Target, a DUF6894 domain-containing protein from an unclassified Methylobacterium: MPRFYFDFQTDSLRLDDEEGFEWESLETGRREALRTLGEIAKEALSKGNEQTLNASIRDVDGRVAYTATVTVTGTWHQASIEPVSRPRERG

Starting antibody Fv: VH: EVQLLESGGGLVQPGGSLRLSCAASGLEFEDYGMTWVRQAPGKGLEWVSGISRLGDFAYYADSVKGRFTISRDNSKNTLYLQMNSLRAEDTAVYYCAKTMLIFSSPSYWGQGTLVTVSS VL: DIQMTQSPSSLSASVGDRVTITCRSSQGIEYRLAWYQQKPEKAPQSLIYAASNLRSGVPSRFSGSGSGTDFTLTISNLQPEDFATYYCQQDLSYPLTFGGGTKVEIK

Residues were numbered sequentially along each chain; H: and L: mark the binder's heavy and light chains, and unprefixed residues belong to the target. Initially, CDR-H3 lay against a hydrophobic patch around Phe6, Phe8 and Phe21, with CDR-H1 beside Leu15. CDR-H2 met the helical residues Lys42, Glu43 and Lys47, while CDR-L1 covered Trp23 and Glu32. All structures and binding effects were computed predictions, not measurements.

## Trial 1

H:p.Ser52Asn with L:p.Tyr31His left predicted affinity essentially unchanged, and the starting design remained the incumbent. The new residues preserved hydrogen bonds to Glu43 and Glu32, respectively. Packing against Trp23 and Thr28 was lost, as were several CDR-H2 backbone bonds to Glu43, perhaps offset by a new H:Arg53–Glu43 salt bridge.

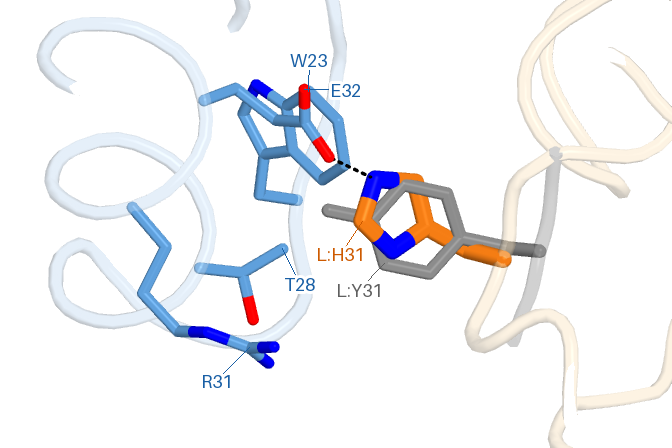
L:p.Tyr31His, with the old side chain gray, the new one orange, and target residues Trp23, Thr28, Arg31 and Glu32 blue. Here and below, any dashes link polar atoms that lie close in one sampled model; some don't hold up in repeat predictions, and the text doesn't count them.

## Trial 2

H:p.Phe57Gln with H:p.Ile102Tyr was predicted to bind far more weakly. H:Phe57 had rested against Lys42 and Glu43, and H:Ile102 against the hydrophobic patch. The variant could not be placed reliably, leaving its contacts unknown.

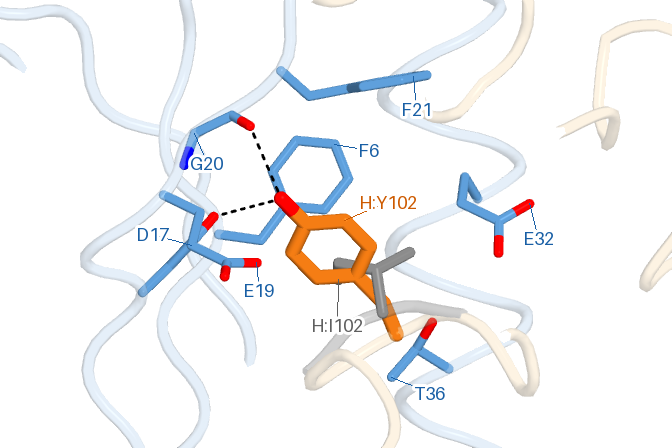
H:p.Ile102Tyr near Phe6, Phe21 and Thr36.

## Trial 3

H:p.Phe57Met with H:p.Tyr59Ser was expected to hurt binding. Both original aromatics had engaged Lys42, the phenylalanine by packing and the tyrosine by hydrogen bonding. The modelled complex was too uncertain to show what replaced them.

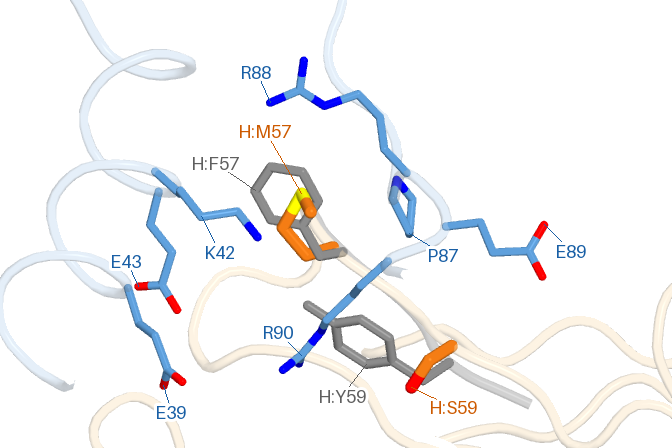
H:p.Phe57Met and H:p.Tyr59Ser near Glu39, Lys42 and Glu43.

## Trial 4

With H:p.Ser52Asn and H:p.Phe103Leu, predicted affinity decreased. H:Asn52 still bonded to Glu43, and CDR-H2 exchanged backbone bonds for a salt bridge as in trial 1. That trial's neutral result cast suspicion on losing the aromatic ring, although H:Leu103 still touched Phe21.

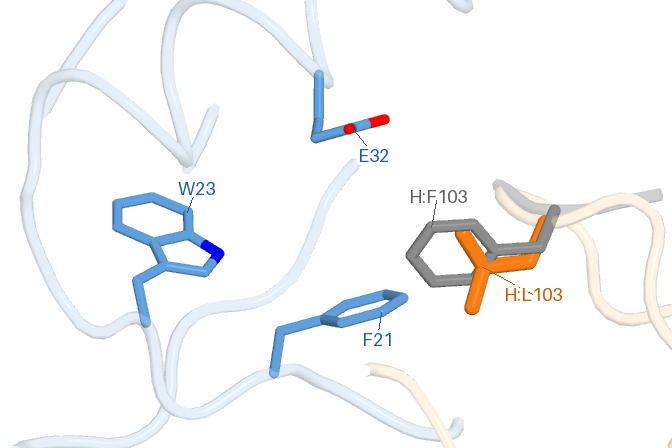
H:p.Phe103Leu beside Phe21, Trp23 and Glu32.

## Trial 5

H:p.Phe57Val with L:p.Arg32Ser sharply decreased predicted affinity. The pair removed the ring lying against Lys42 and Glu43 and the charge paired with Glu32. No dependable binding geometry emerged, and neither mutation could be blamed individually.

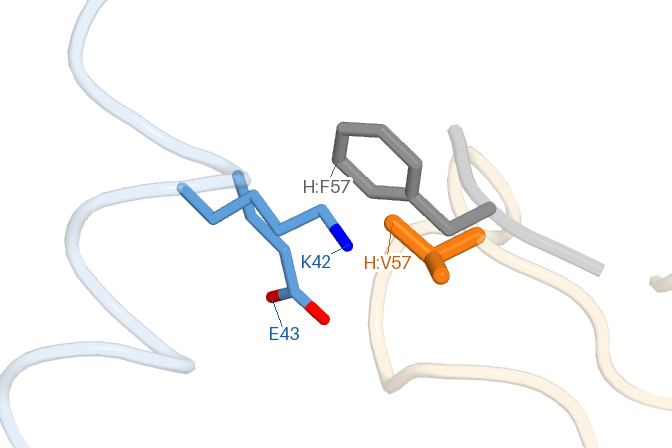
H:p.Phe57Val beside Lys42 and Glu43.

## Trial 6

H:p.Ser104Arg with L:p.Arg32Tyr was predicted to bind more tightly, and both entered the incumbent. H:Ser104 had lacked a stable contact; arginine formed a salt bridge with Glu39, despite lying near Arg35. L:Tyr32 replaced the salt bridge to Glu32 with a hydrogen bond and packed against Glu32 and Arg35. Relocating the positive charge may have better suited this mixed-charge helix.

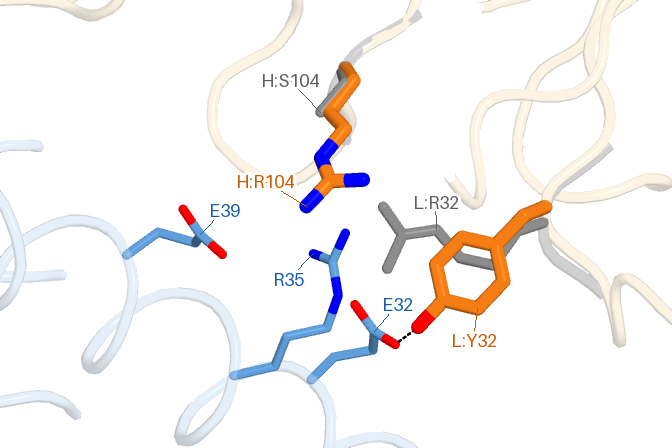
L:p.Arg32Tyr and H:p.Ser104Arg with Glu32, Arg35 and Glu39.

## Trial 7

L:p.Tyr31Asp with L:p.Ser52Tyr was expected to hurt binding severely. L:Tyr31 had covered Phe21, Trp23, Thr28 and Glu32 and hydrogen-bonded to Arg31 and Glu32; aspartate only grazed Thr28. L:Tyr52 reached Met1, apparently poor compensation for losing that packing and introducing an acid near Glu32.

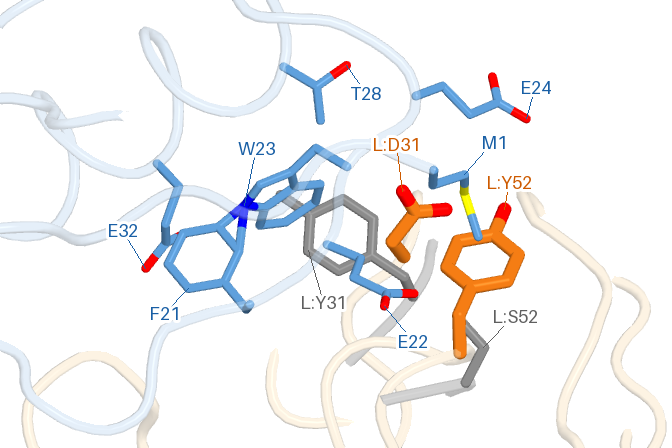
L:p.Tyr31Asp and L:p.Ser52Tyr with Met1, Trp23, Thr28 and Glu32.

## Trial 8

With H:p.Ser52Arg and H:p.Phe103Tyr, predicted affinity decreased greatly. The serine had bonded to Glu43, and the phenylalanine had touched Phe21. Arginine may have crowded CDR-H2 despite its complementary charge, but no reliable structure supported this inference.

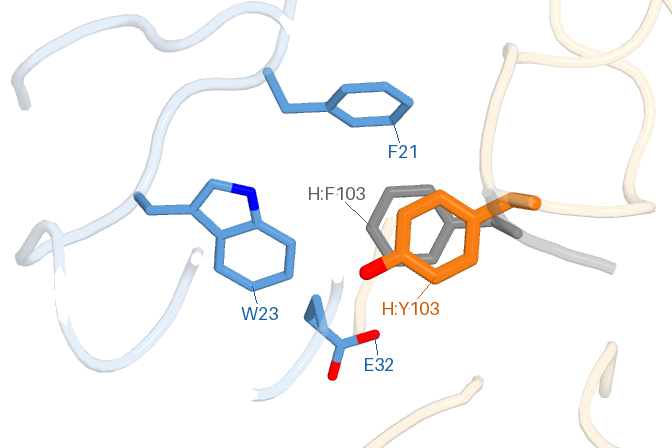
H:p.Phe103Tyr near Phe21, Trp23 and Glu32.

## Trial 9

H:p.Phe103Tyr with L:p.Glu30Asp was predicted to bind more weakly. L:Asp30 preserved the salt bridge to Arg31, whereas H:Tyr103 packed against Glu32 instead of Phe21. The added hydroxyl may have been ill suited to the aromatic patch.

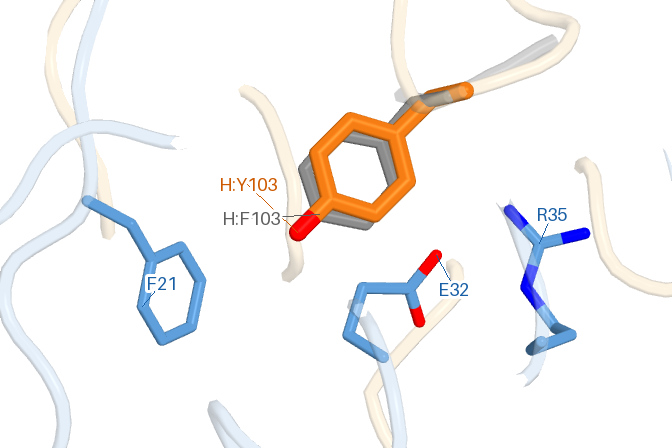
H:p.Phe103Tyr near Phe21, Glu32 and Arg35.

## Trial 10

With H:p.Asp31Trp and H:p.Asp56Val, predicted affinity increased, and both were carried forward. H:Asp31 had touched only Leu15; the broad indole also reached Phe8, Thr10, Leu13 and Arg14. H:Val56 kept the backbone bond to Glu43 and traded a salt bridge with Lys47 for packing. Greater burial and relief of repulsion from Glu43 could each have contributed, despite loss of the H:Tyr59–Lys42 hydrogen bond.

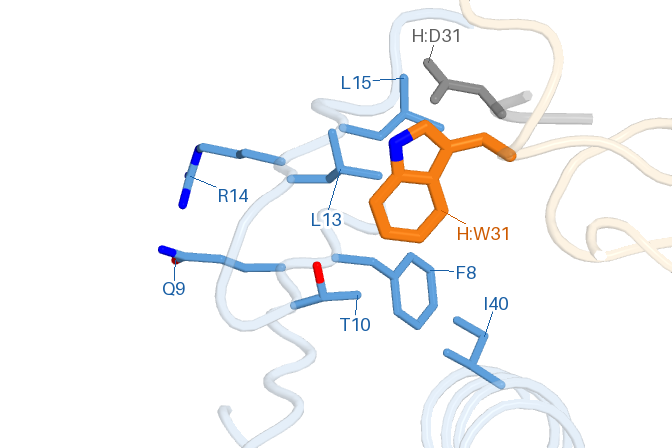
H:p.Asp31Trp with Phe8, Thr10, Leu13, Arg14 and Leu15.

## Trial 11

H:p.Trp31Ile with H:p.Val56His was expected to hurt binding. Of the tryptophan's partners, isoleucine retained only Leu15, suggesting that hydrophobicity without reach was insufficient. H:His56 added a hydrogen bond to the Glu43 backbone but lost contact with Lys47.

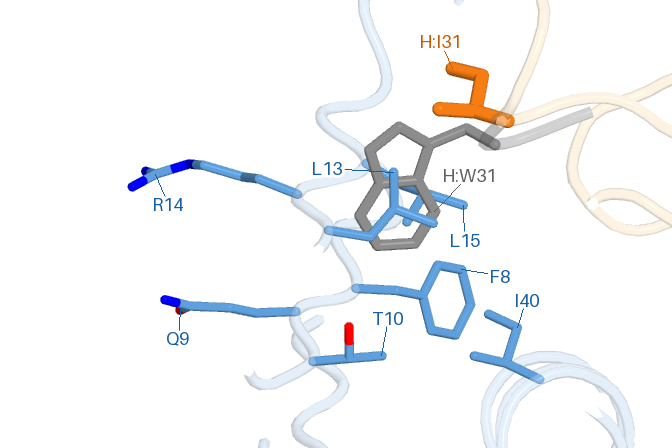
H:p.Trp31Ile with Phe8, Leu13 and Leu15.

## Trial 12

H:p.Leu54Thr with L:p.Arg55Tyr was predicted to bind much more weakly. H:Thr54 gained a hydrogen bond to Glu43 but no longer reached Lys47, and neighbouring H:Gly55 lost its backbone bond to Glu43. L:Tyr55 offered no lasting contact in place of the arginine's salt bridge with Glu19. Either site could have been responsible.

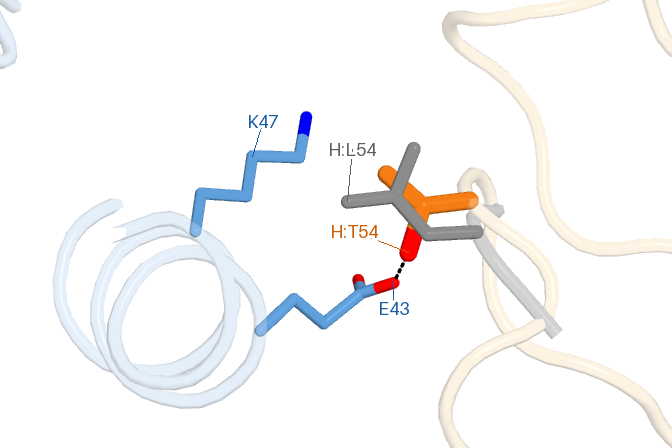
H:p.Leu54Thr beside Glu43 and Lys47.

## Trial 13

H:p.Trp31Phe with H:p.Gly55His markedly decreased predicted affinity. The smaller ring of H:Phe31 lost Phe8 and Arg14. H:His55 scarcely met Glu43, and the backbone bonds from H:55 and H:56 to that residue disappeared, suggesting that glycine had permitted the required loop shape.

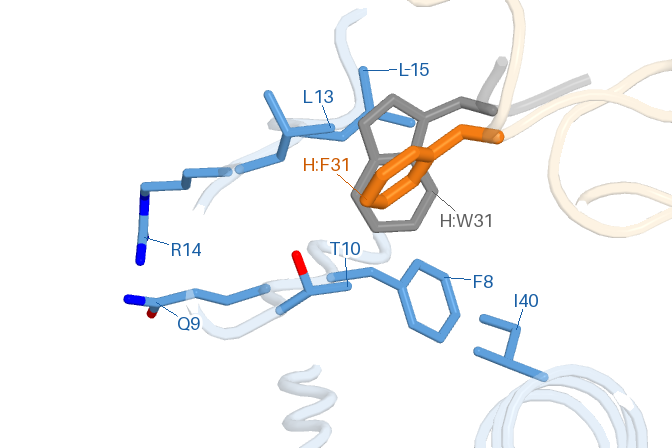
H:p.Trp31Phe with Phe8, Thr10, Leu13, Arg14 and Leu15.

## Trial 14

H:p.Ile102Met with L:p.Tyr49Thr was expected to help binding, and the variant became the incumbent. H:Ile102 had touched Phe6 and made a backbone bond to Arg35; methionine lost that bond but packed against Phe6, Phe8, Glu32 and Thr36. H:Met100 and H:Leu101 also gained packing. L:Thr49 gave up hydrogen bonds to Arg3 and the Gly20 backbone. The flexible methionine, the smaller threonine or both may have let CDR-H3 settle more closely.

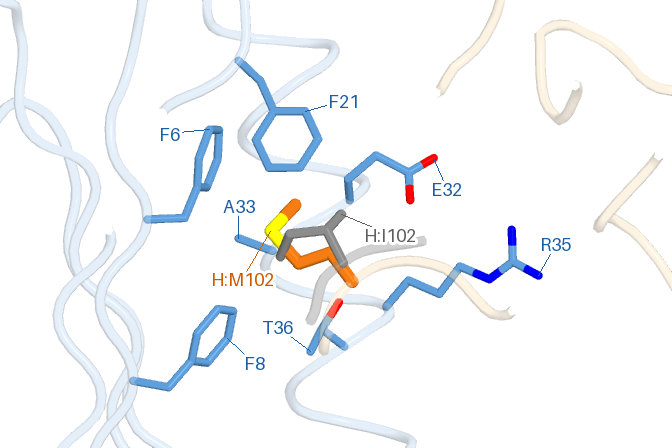
H:p.Ile102Met among Phe6, Phe8, Glu32 and Thr36.

## Trial 15

With H:p.Leu54Ile and L:p.Arg55Gln, predicted affinity decreased. H:Ile54 preserved the contacts with Glu43 and Lys47, whereas Glu19 lost both its salt bridge to L:Arg55 and its bond to the L:Ser56 backbone. Together with trial 12, this implicated the arginine's charge without isolating it.

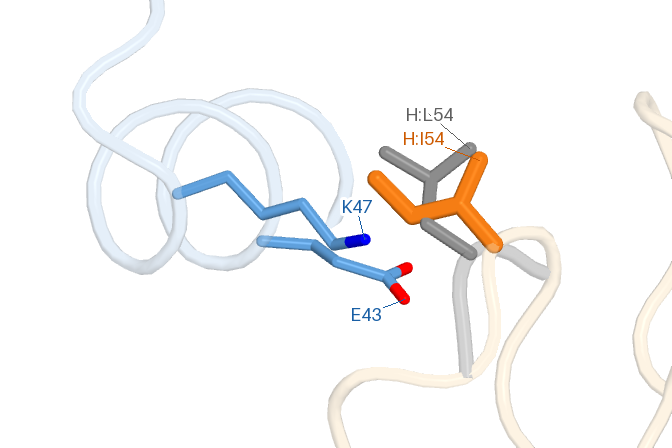
H:p.Leu54Ile beside Glu43 and Lys47.

## Trial 16

H:p.Trp31Val with H:p.Ser52Tyr was predicted to bind more weakly. H:Val31 kept only Leu13 and Leu15 from the tryptophan's footprint, again consistent with a need for size. H:Tyr52 packed against Glu39 and Glu43 but hydrogen-bonded to Glu39, whereas serine had bonded to Glu43.

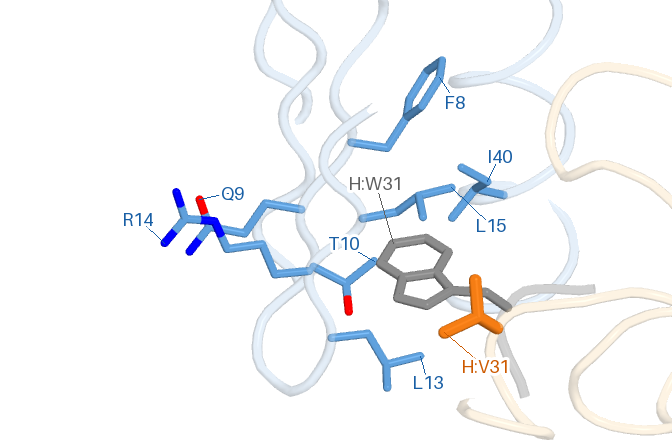
H:p.Trp31Val with Phe8, Leu13 and Leu15.

## Final design and target preferences

The trial 14 design was the best overall and was predicted to bind far more tightly than the start. It carried H:p.Asp31Trp, H:p.Asp56Val, H:p.Ile102Met, H:p.Ser104Arg, L:p.Arg32Tyr and L:p.Tyr49Thr, and its interface was modelled with confidence.

Final sequence: VH: EVQLLESGGGLVQPGGSLRLSCAASGLEFEWYGMTWVRQAPGKGLEWVSGISRLGVFAYYADSVKGRFTISRDNSKNTLYLQMNSLRAEDTAVYYCAKTMLMFRSPSYWGQGTLVTVSS VL: DIQMTQSPSSLSASVGDRVTITCRSSQGIEYYLAWYQQKPEKAPQSLITAASNLRSGVPSRFSGSGSGTDFTLTISNLQPEDFATYYCQQDLSYPLTFGGGTKVEIK

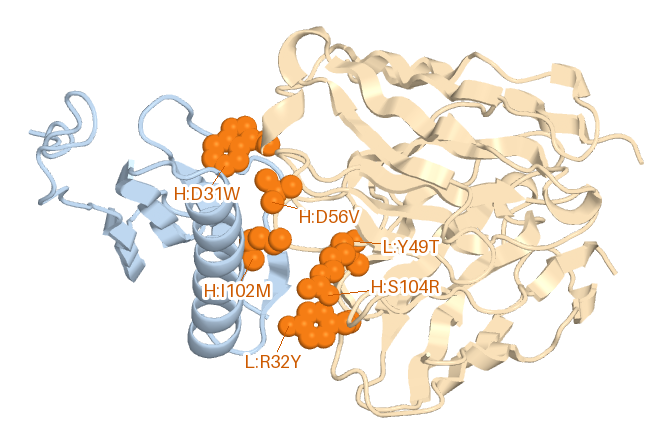
The final complex, with the target pale blue, the binder pale orange and mutated side chains as orange spheres.

Because mutations came in pairs, individual preferences remained inferences. The predictions favored broad hydrophobic coverage: tryptophan at H:31 over Phe8 and Leu13–Leu15, methionine at H:102 against Phe6, Phe8 and Thr36, and phenylalanine at H:103 against Phe21 and Trp23. Around Glu43, they favored small, hydrogen-bonding H:Ser52 and H:Gly55, with nonpolar packing from H:Leu54, H:Val56 and H:Phe57. Tyrosines at L:31 and L:32 suited Glu32, while arginines at H:104 and L:55 complemented Glu39 and Glu19.

The predictions argued against shrinking H:Trp31, placing bulky residues at H:52 or H:55, replacing H:Phe57 or H:Phe103, removing the charge at L:55, or putting an acid at L:31 or H:56 beside the target's glutamates.